Target, an archaeal ribosomal-protein-alanine N-acetyltransferase: MPQQYSNYLTSPKSGVVVRKATAGDIPRIVRIESESFKDPYSPLLLMNLLSLYPTGFLVAESHQGILGYIIVRIIGGKGHIIGLATDEKARGKGVGSLLVKKAMEYFKTRSAKGAWLEVRTSNINAQNFYEKRGFQPLRIIKRYYGDGEDALLLYHHLLA

Starting design, an 87-residue minibinder: MDKITERIIEELRKLFDEMAELAENRDDDDDDDDDDELFSKLLKKFEKLLKELKKNKDAKEKYLIWKNILKQIKKYYKNGGDFLRQR

Modelled complex:
């Protein structure tokens, strides 16, 4: 997409840039992970994900630093949102929505047929967030998380 | 990063995707099928590319990362489950 029609650097309301993550971003991403999840991804896993999926690992950045990140991949012709979190101070300002929008654009440019993600069944706020963005419940995955909690699998039909 | 290193890493990503697909589709009750043979073949190709990557002194950090990625996909395949369930 031409830059003048995207939610990139030219977003005048927030001054927020969405760009590919670099290894230098990992310490800030680790901090956001640890503040966002009780079972955060380790720094090693985040480095592996950056190496595996460099074009799908994006950060939202302002003059004040990293506001959030999203990690996505394409597998079997379908998009997968591996992780999404925003800095506490940036919540409620549309950063998560912007990152999901960029992920959906990424999936479309790579002809993905649909996209999925997992959320804890207890995380009602995340479920509502994704449902407002066109994801729908598909099934429960029993005991998906390390503490035994179930996951709700959410799915988005990109072509429908 | 030089073009040779870039191409090696692109091939490693392709091999990882194939190996991950095998690991994700693995039937826990069917351990003696063609999938194990195919995984072993892909593993050997991955290890060969890692040796080529190691020859480039300027790519030492990338070599160590991809060596760790290999360790993780082997563990994932052996134990079943999801590469991301480290969470």
């Amino acid at each position: 997409m031409p830059q003048q029609y995207s939610n990139y650097l030219t977003s005048p309301k927030s001054g927020v840039v969405v760009r590919k993550a670099t290894a230098g971003d990992i310490p800030r991403i680790v901090r956001i992970e640890s503040e966002s999840f009780k079972d955060p991804y380790s720094p090693l896993l985040l480095m592996n994900l950056l190496s595996l999926y460099p074009t799908g690992f994006l950060v939202a950045e302002s003059h004040q630093g990293i506001l959030g990140y999203i990690i996505v991949r394409i597998i079997g012709g379908k998009g997968h949102i591996i992780g999404l979190a925003t800095d506490e101070k940036a919540r409620g300002k549309g950063v998560g929505s912007l990152l999901v929008k960029k992920a959906m654009e990424y999936f479309k440019t790579r002809s993905a047929k649909g996209a999925w993600l997992e959320v804890r069944t207890s995380n009602i706020n995340a479920q509502n967030f994704y449902e407002k963005r066109g994801f729908q419940p598909l099934r429960i995955i029993k005991r998906y998380y390390g503490d035994g909690e179930d996951a709700l699998l959410l799915y988005h039909h990109l072509l429908a | 990063m030089d073009k040779i290193t870039e191409r090696i890493i692109e091939e490693l990503r392709k091999l990882f995707d194939e190996m991950a697909e095998l690991a994700e589709n693995r039937d826990d009750d069917d351990d003696d099928d063609d999938d194990d043979e195919l995984f072993s073949k892909l593993l050997k190709k991955f290890e060969k590319l890692l040796k080529e990557l190691k020859k480039n002194k300027d790519a030492k950090e990338k070599y160590l990362i991809w060596k760790n990625i290999l360790k993780q996909i082997k563990k994932y395949y052996k134990n079943g489950g999801d590469f991301l369930r480290q969470r």

The site centered on a largely hydrophobic, helical stretch of the target that carried L44, L45, N48, S51, L52 and P54. The binder met it with R13 and F16 from helix 1 and W66, N68 and I69 from helix 3. Its C-terminal loop ran from that stretch toward target E33, F37, D39, Y41, I82 and Y144.

All the structures were models, so every effect on binding is a prediction rather than a measurement. Each design was made from the best one so far, the template, and compared with it.

The first design changed R to I at position 87, the end of the binder's tail, where arginine formed a salt bridge with target E33 and lay against F37, D39 and Y41. Predicted binding was about the same, and the template stayed. The isoleucine rested on target L45 and its backbone hydrogen-bonded to N48, while binder R85 found a salt bridge with target D39. The tail seemed able to trade one set of contacts for another.

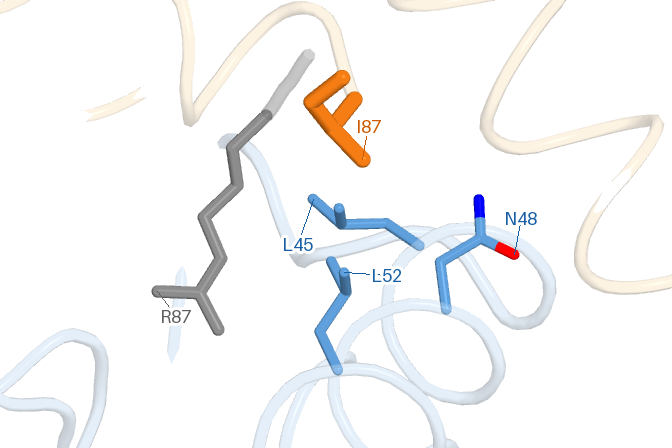
R to I at position 87 near target L45, N48 and L52, with the old binder overlaid on the new pose (old side chain gray, new one orange, target residues blue). In every panel, a dashed line is a polar contact in that particular model; the discussion ignores those that don't recur across predictions.

Next came E to M at position 24 in helix 1, where the glutamate only grazed target I75. This was a better predicted binder and became the template. The methionine settled against target I75 and W116, and binder D17 gained contact with I75 and a hydrogen bond to target Y53. A flexible, nonpolar side chain probably suited that hydrophobic patch better than a carboxylate.

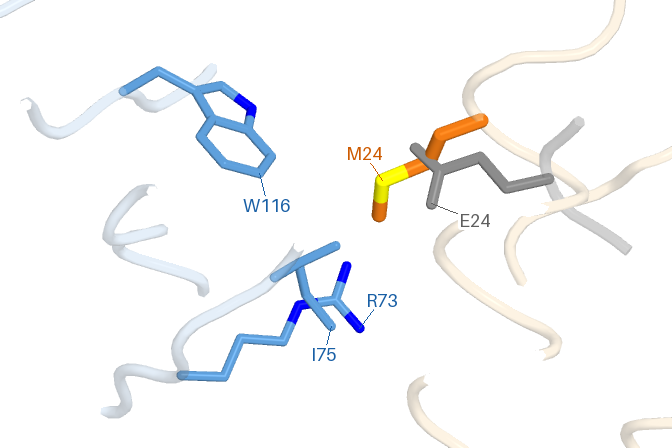
E to M at position 24, with target R73, I75 and W116.

In helix 3, I to V at position 69 shortened a side chain that sat against target N48 and L52. The result was a far poorer predicted binder and was dropped. Valine still reached N48 but no longer touched L52. Since it is only a methylene smaller, the loss suggested that close packing against this leucine mattered greatly.

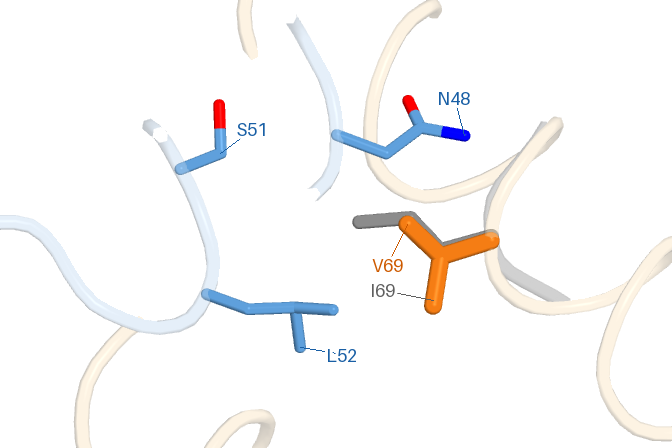
I to V at position 69, beside target N48, S51 and L52.

The following design combined R to N at position 13 with F to Y at position 83. The arginine had hydrogen-bonded to the backbone of target S51 and L52 and leaned on P54, while the phenylalanine touched target L45. It was a much poorer predicted binder, and it could not be placed reliably on the target. Asparagine may have been too short to reach that backbone, though this design did not separate the mutations.

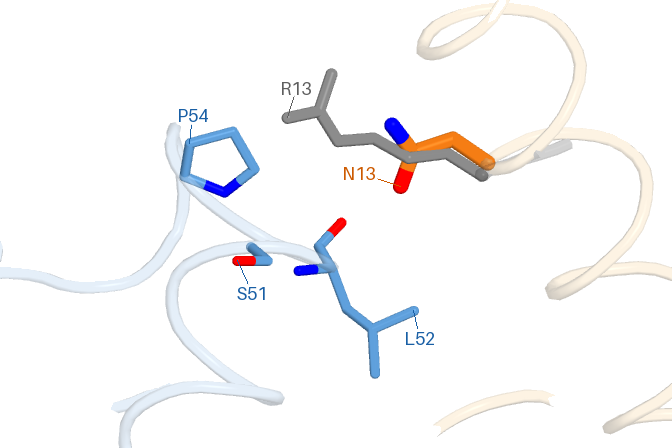
R to N at position 13, overlaid on the template's pose, with target S51, L52 and P54.

R to S at position 13 replaced the same arginine, this time alongside D to M at position 17, whose aspartate had hydrogen-bonded to target Y53 and touched I75. This too was a far poorer predicted binder, with no dependable binding position. Serine lacks arginine's reach and methionine cannot reproduce a carboxylate's hydrogen bonding, so either could have been responsible.

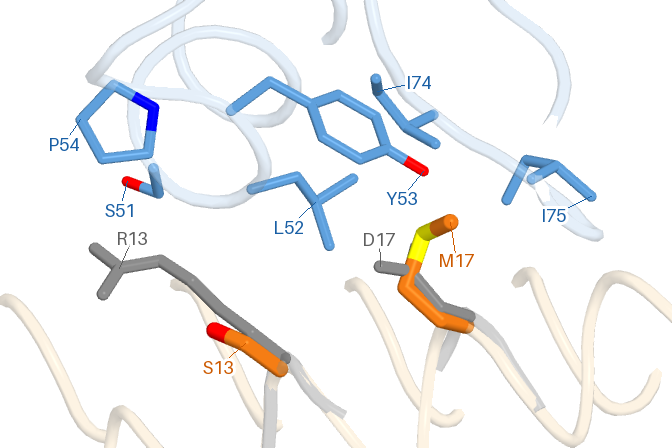
R to S at position 13 and D to M at position 17, on the template's pose, near target S51, L52, Y53, P54 and I75.

F to L at position 16 exchanged a helix 1 ring that lay on target L52 and Y53 for a branched side chain. Predicted binding was much poorer, and phenylalanine stayed. The leucine held only L52, and the binder shifted: its R13 lost target P54 and the bond to the S51 backbone, and its D17 lost the bond to target Y53. The flat ring probably helped seat the helix so that its neighbors could make those contacts.

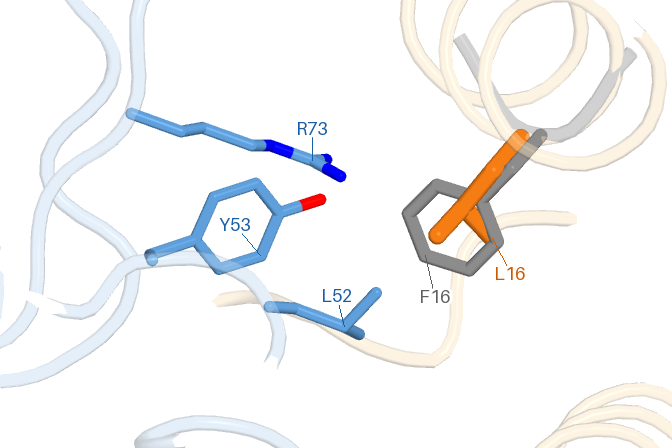
F to L at position 16, the old binder overlaid on the new pose, with target L52, Y53 and R73.

In the tail, F to Y at position 83 was paired with Q to Y at position 86, replacing residues that touched target L45 and Y41, respectively. The design was a comparable predicted binder and was not adopted. Binder Y83 kept the L45 contact, while Y86 only brushed target D39 and G146. Tolerance of tyrosine at 83 here pointed to the asparagine at 13 as the likelier problem in the earlier pair.

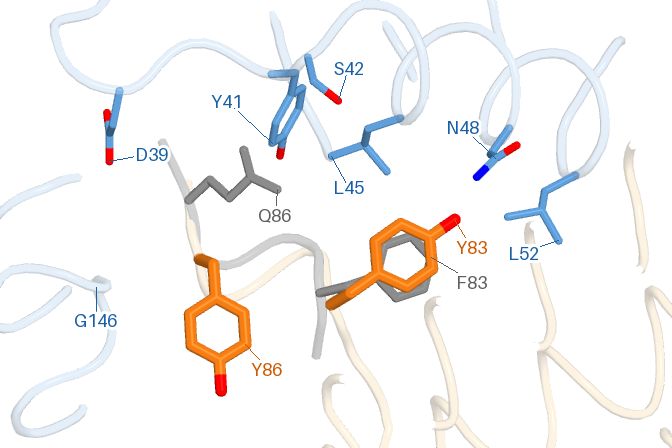
F to Y at position 83 and Q to Y at position 86, with target residues including D39, Y41, L45 and G146.

Another design joined I to L at position 9, in helix 1, to R to K at position 26, in a loop. Neither original residue touched the target consistently. It was a far poorer predicted binder, and its placement became uncertain. The contacts did not explain this, although altered packing within the binder was one possibility.

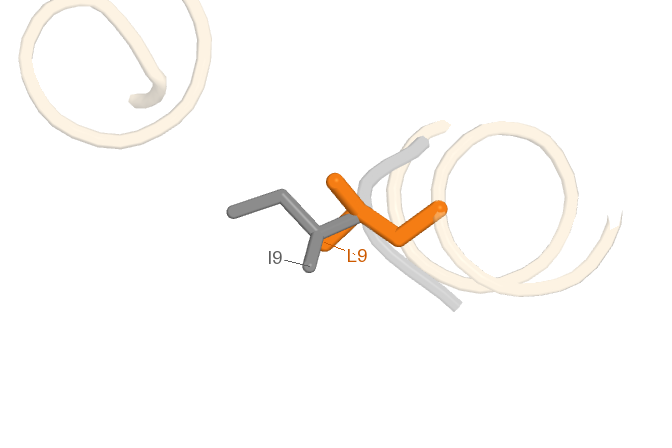
I to L at position 9, with no target residue near enough to draw.

E to F at position 61 put a ring at a helix 3 position that had no lasting target contact. Predicted binding was essentially unchanged, so the template kept its glutamate. The ring reached target M47 and binder F83 picked up target L49, but hydrogen bonds from binder R13 to the target L52 backbone and from binder D17 to target Y53 disappeared. The gains and losses may have canceled.

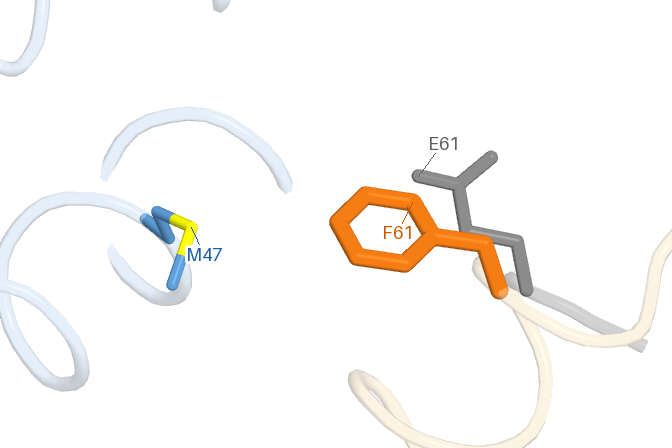
E to F at position 61, beside target M47.

Q to K at position 86 replaced the tail glutamine that rested on target Y41. This was neither a better nor a poorer predicted binder, and it was set aside. The lysine merely skimmed target D39 and Y41, forming no salt bridge, so the added charge apparently had little to do.

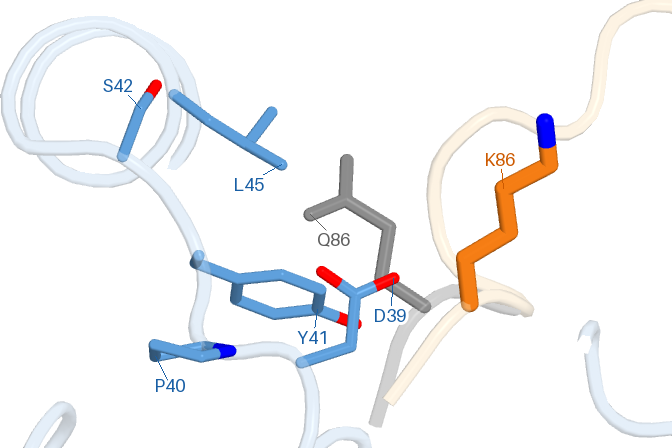
Q to K at position 86, with target D39, P40, Y41, S42 and L45.

Then E to I at position 21 came with R to K at position 85. The glutamate had lain against target I75 and the arginine against target Y144. The pair made a better predicted binder, and both joined M24 in the template. Each new residue kept the same partner, while binder M24 lost target W116 and the backbone of binder R87 lost a hydrogen bond to target R120. Isoleucine was plausibly a better neighbor for I75 than a charged group, but neither mutation was tested alone.

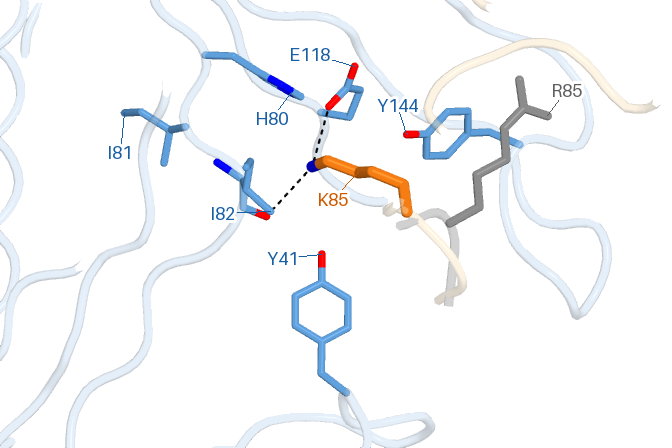
R to K at position 85, with target Y41, H80, I81, I82, E118 and Y144.

On that template, R to A at position 13 and F to A at position 16 reduced both side chains to methyl groups. The arginine had engaged the target backbone at S51 and L52 as well as P54, and the ring had covered L52. The design was a much poorer predicted binder and had no trustworthy placement. Losing hydrogen bonds and packing together probably unseated helix 1, though each mutation's share was unknown.

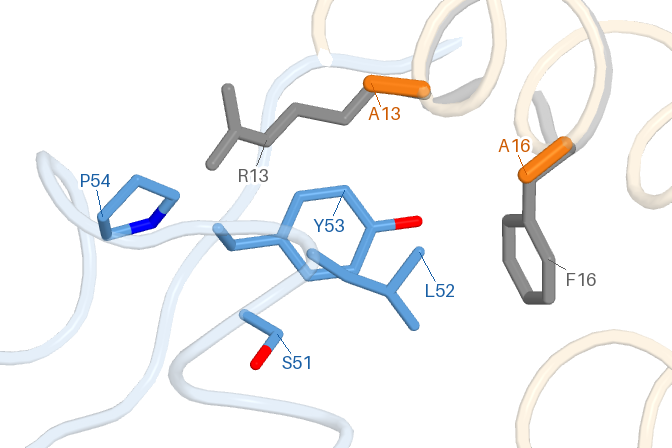
R to A at position 13 and F to A at position 16, on the template's pose, with target S51, L52, Y53 and P54.

E to F at position 61 returned, now with W to F at position 66. The glutamate still had no regular partner, whereas the tryptophan lay on target S51 and L52. This design was a better predicted binder, and both mutations were carried forward. Binder F61 and I65 met target M47, F66 kept target S51, and R13 now packed against target L52. The binder R87 backbone also regained its bond to target R120. The smaller ring may have let the helices settle more snugly, but F61 alone had been neutral on a different template, so the credit could not be cleanly divided.

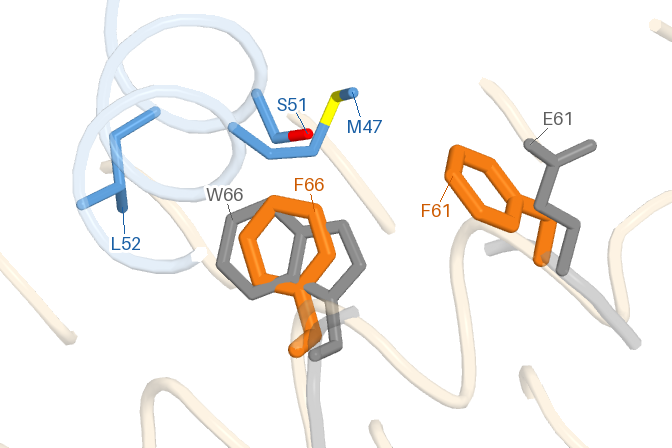
E to F at position 61 and W to F at position 66, with target M47, S51 and L52.

M to Q at position 24 was then combined with F to M at position 61. By now M24 only grazed target R73 and I75, while F61 rested on target M47. The outcome was a far poorer predicted binder. Binder Q24 retained just a faint contact with target R73, and M61 had no persistent partner. Weaker hydrophobic packing at either position could have contributed.

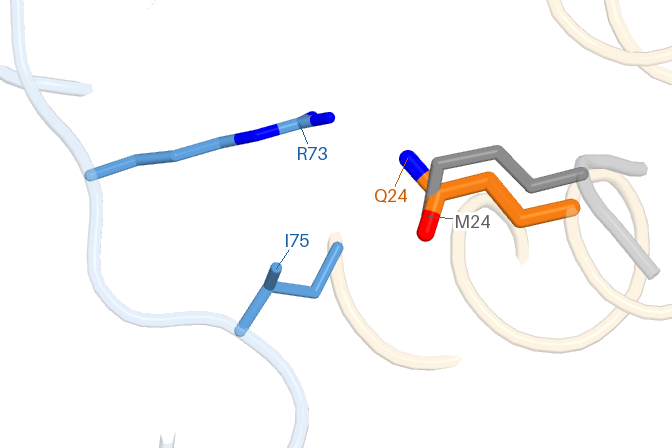
M to Q at position 24, near target R73 and I75.

F to H at position 16 swapped the ring on target L52 for a smaller, more polar one. Predicted binding held about level, and the template was retained. Histidine stayed on L52, binder Q72 gained a hydrogen bond to target N48, and binder L84 lost target L49. Set beside the leucine result, this suggested that a flat aromatic shape mattered more here than hydrophobicity alone.

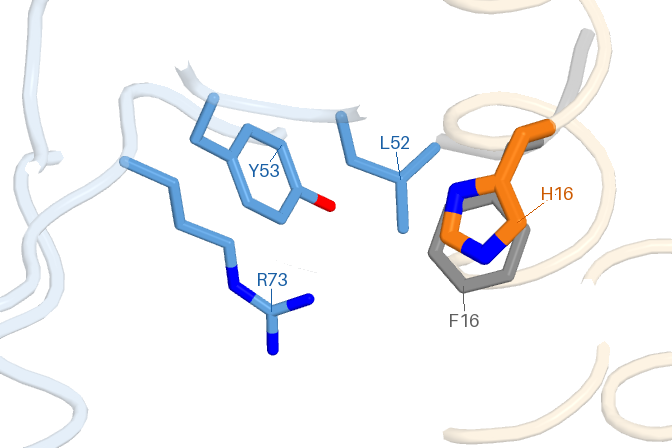
F to H at position 16, with target L52, Y53 and R73.

F to H at position 16 was also tried with Q to N at position 72, changing the residue on target L52 and a glutamine that lightly touched target N48. The design was again a similar predicted binder and was not kept. Histidine held L52 and asparagine remained at the fringe of N48, so the contacts at both positions changed little.

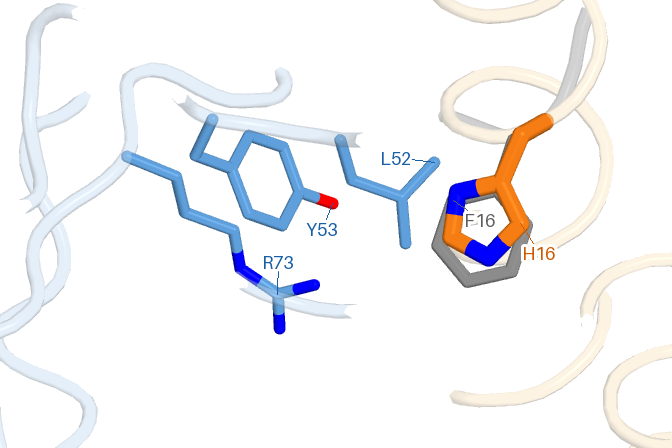
F to H at position 16 in the paired design, beside target L52, Y53 and R73.

The best design overall carried E to I at position 21, E to M at position 24, E to F at position 61, W to F at position 66 and R to K at position 85. It was a far better predicted binder than the starting design, with a confidently modeled interface.

Its sequence: MDKITERIIEELRKLFDEMAILAMNRDDDDDDDDDDELFSKLLKKFEKLLKELKKNKDAKFKYLIFKNILKQIKKYYKNGGDFLKQR

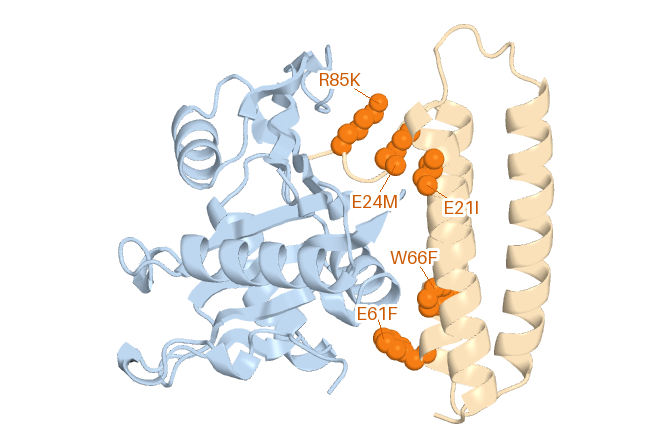
The whole final complex, with the target pale blue, the binder pale orange and the side chains that differ from the start as orange spheres.

For this target, the predictions favored a close fit around its S51 and L52. On the binder, that meant arginine at 13 to reach the target backbone, a flat ring at 16 (phenylalanine or histidine) and isoleucine at 69. Binder D17 and N68 added hydrogen bonds to target Y53 and N48, though neither was tested alone. Around this core, the favored designs placed nonpolar residues at 21 and 24 near target I75, and phenylalanines at 61 and 66 against target M47 and S51. The tail was more forgiving, with substitutions at 83, 86 and 87 making little predicted difference.

The predictions argued against shortening binder residue 69 or removing the ring at 16. They also disfavored every design that replaced R13, and the one that gave up M24 and F61 together. Even conservative mutations away from the interface deserved caution, as the pair at 9 and 26 showed.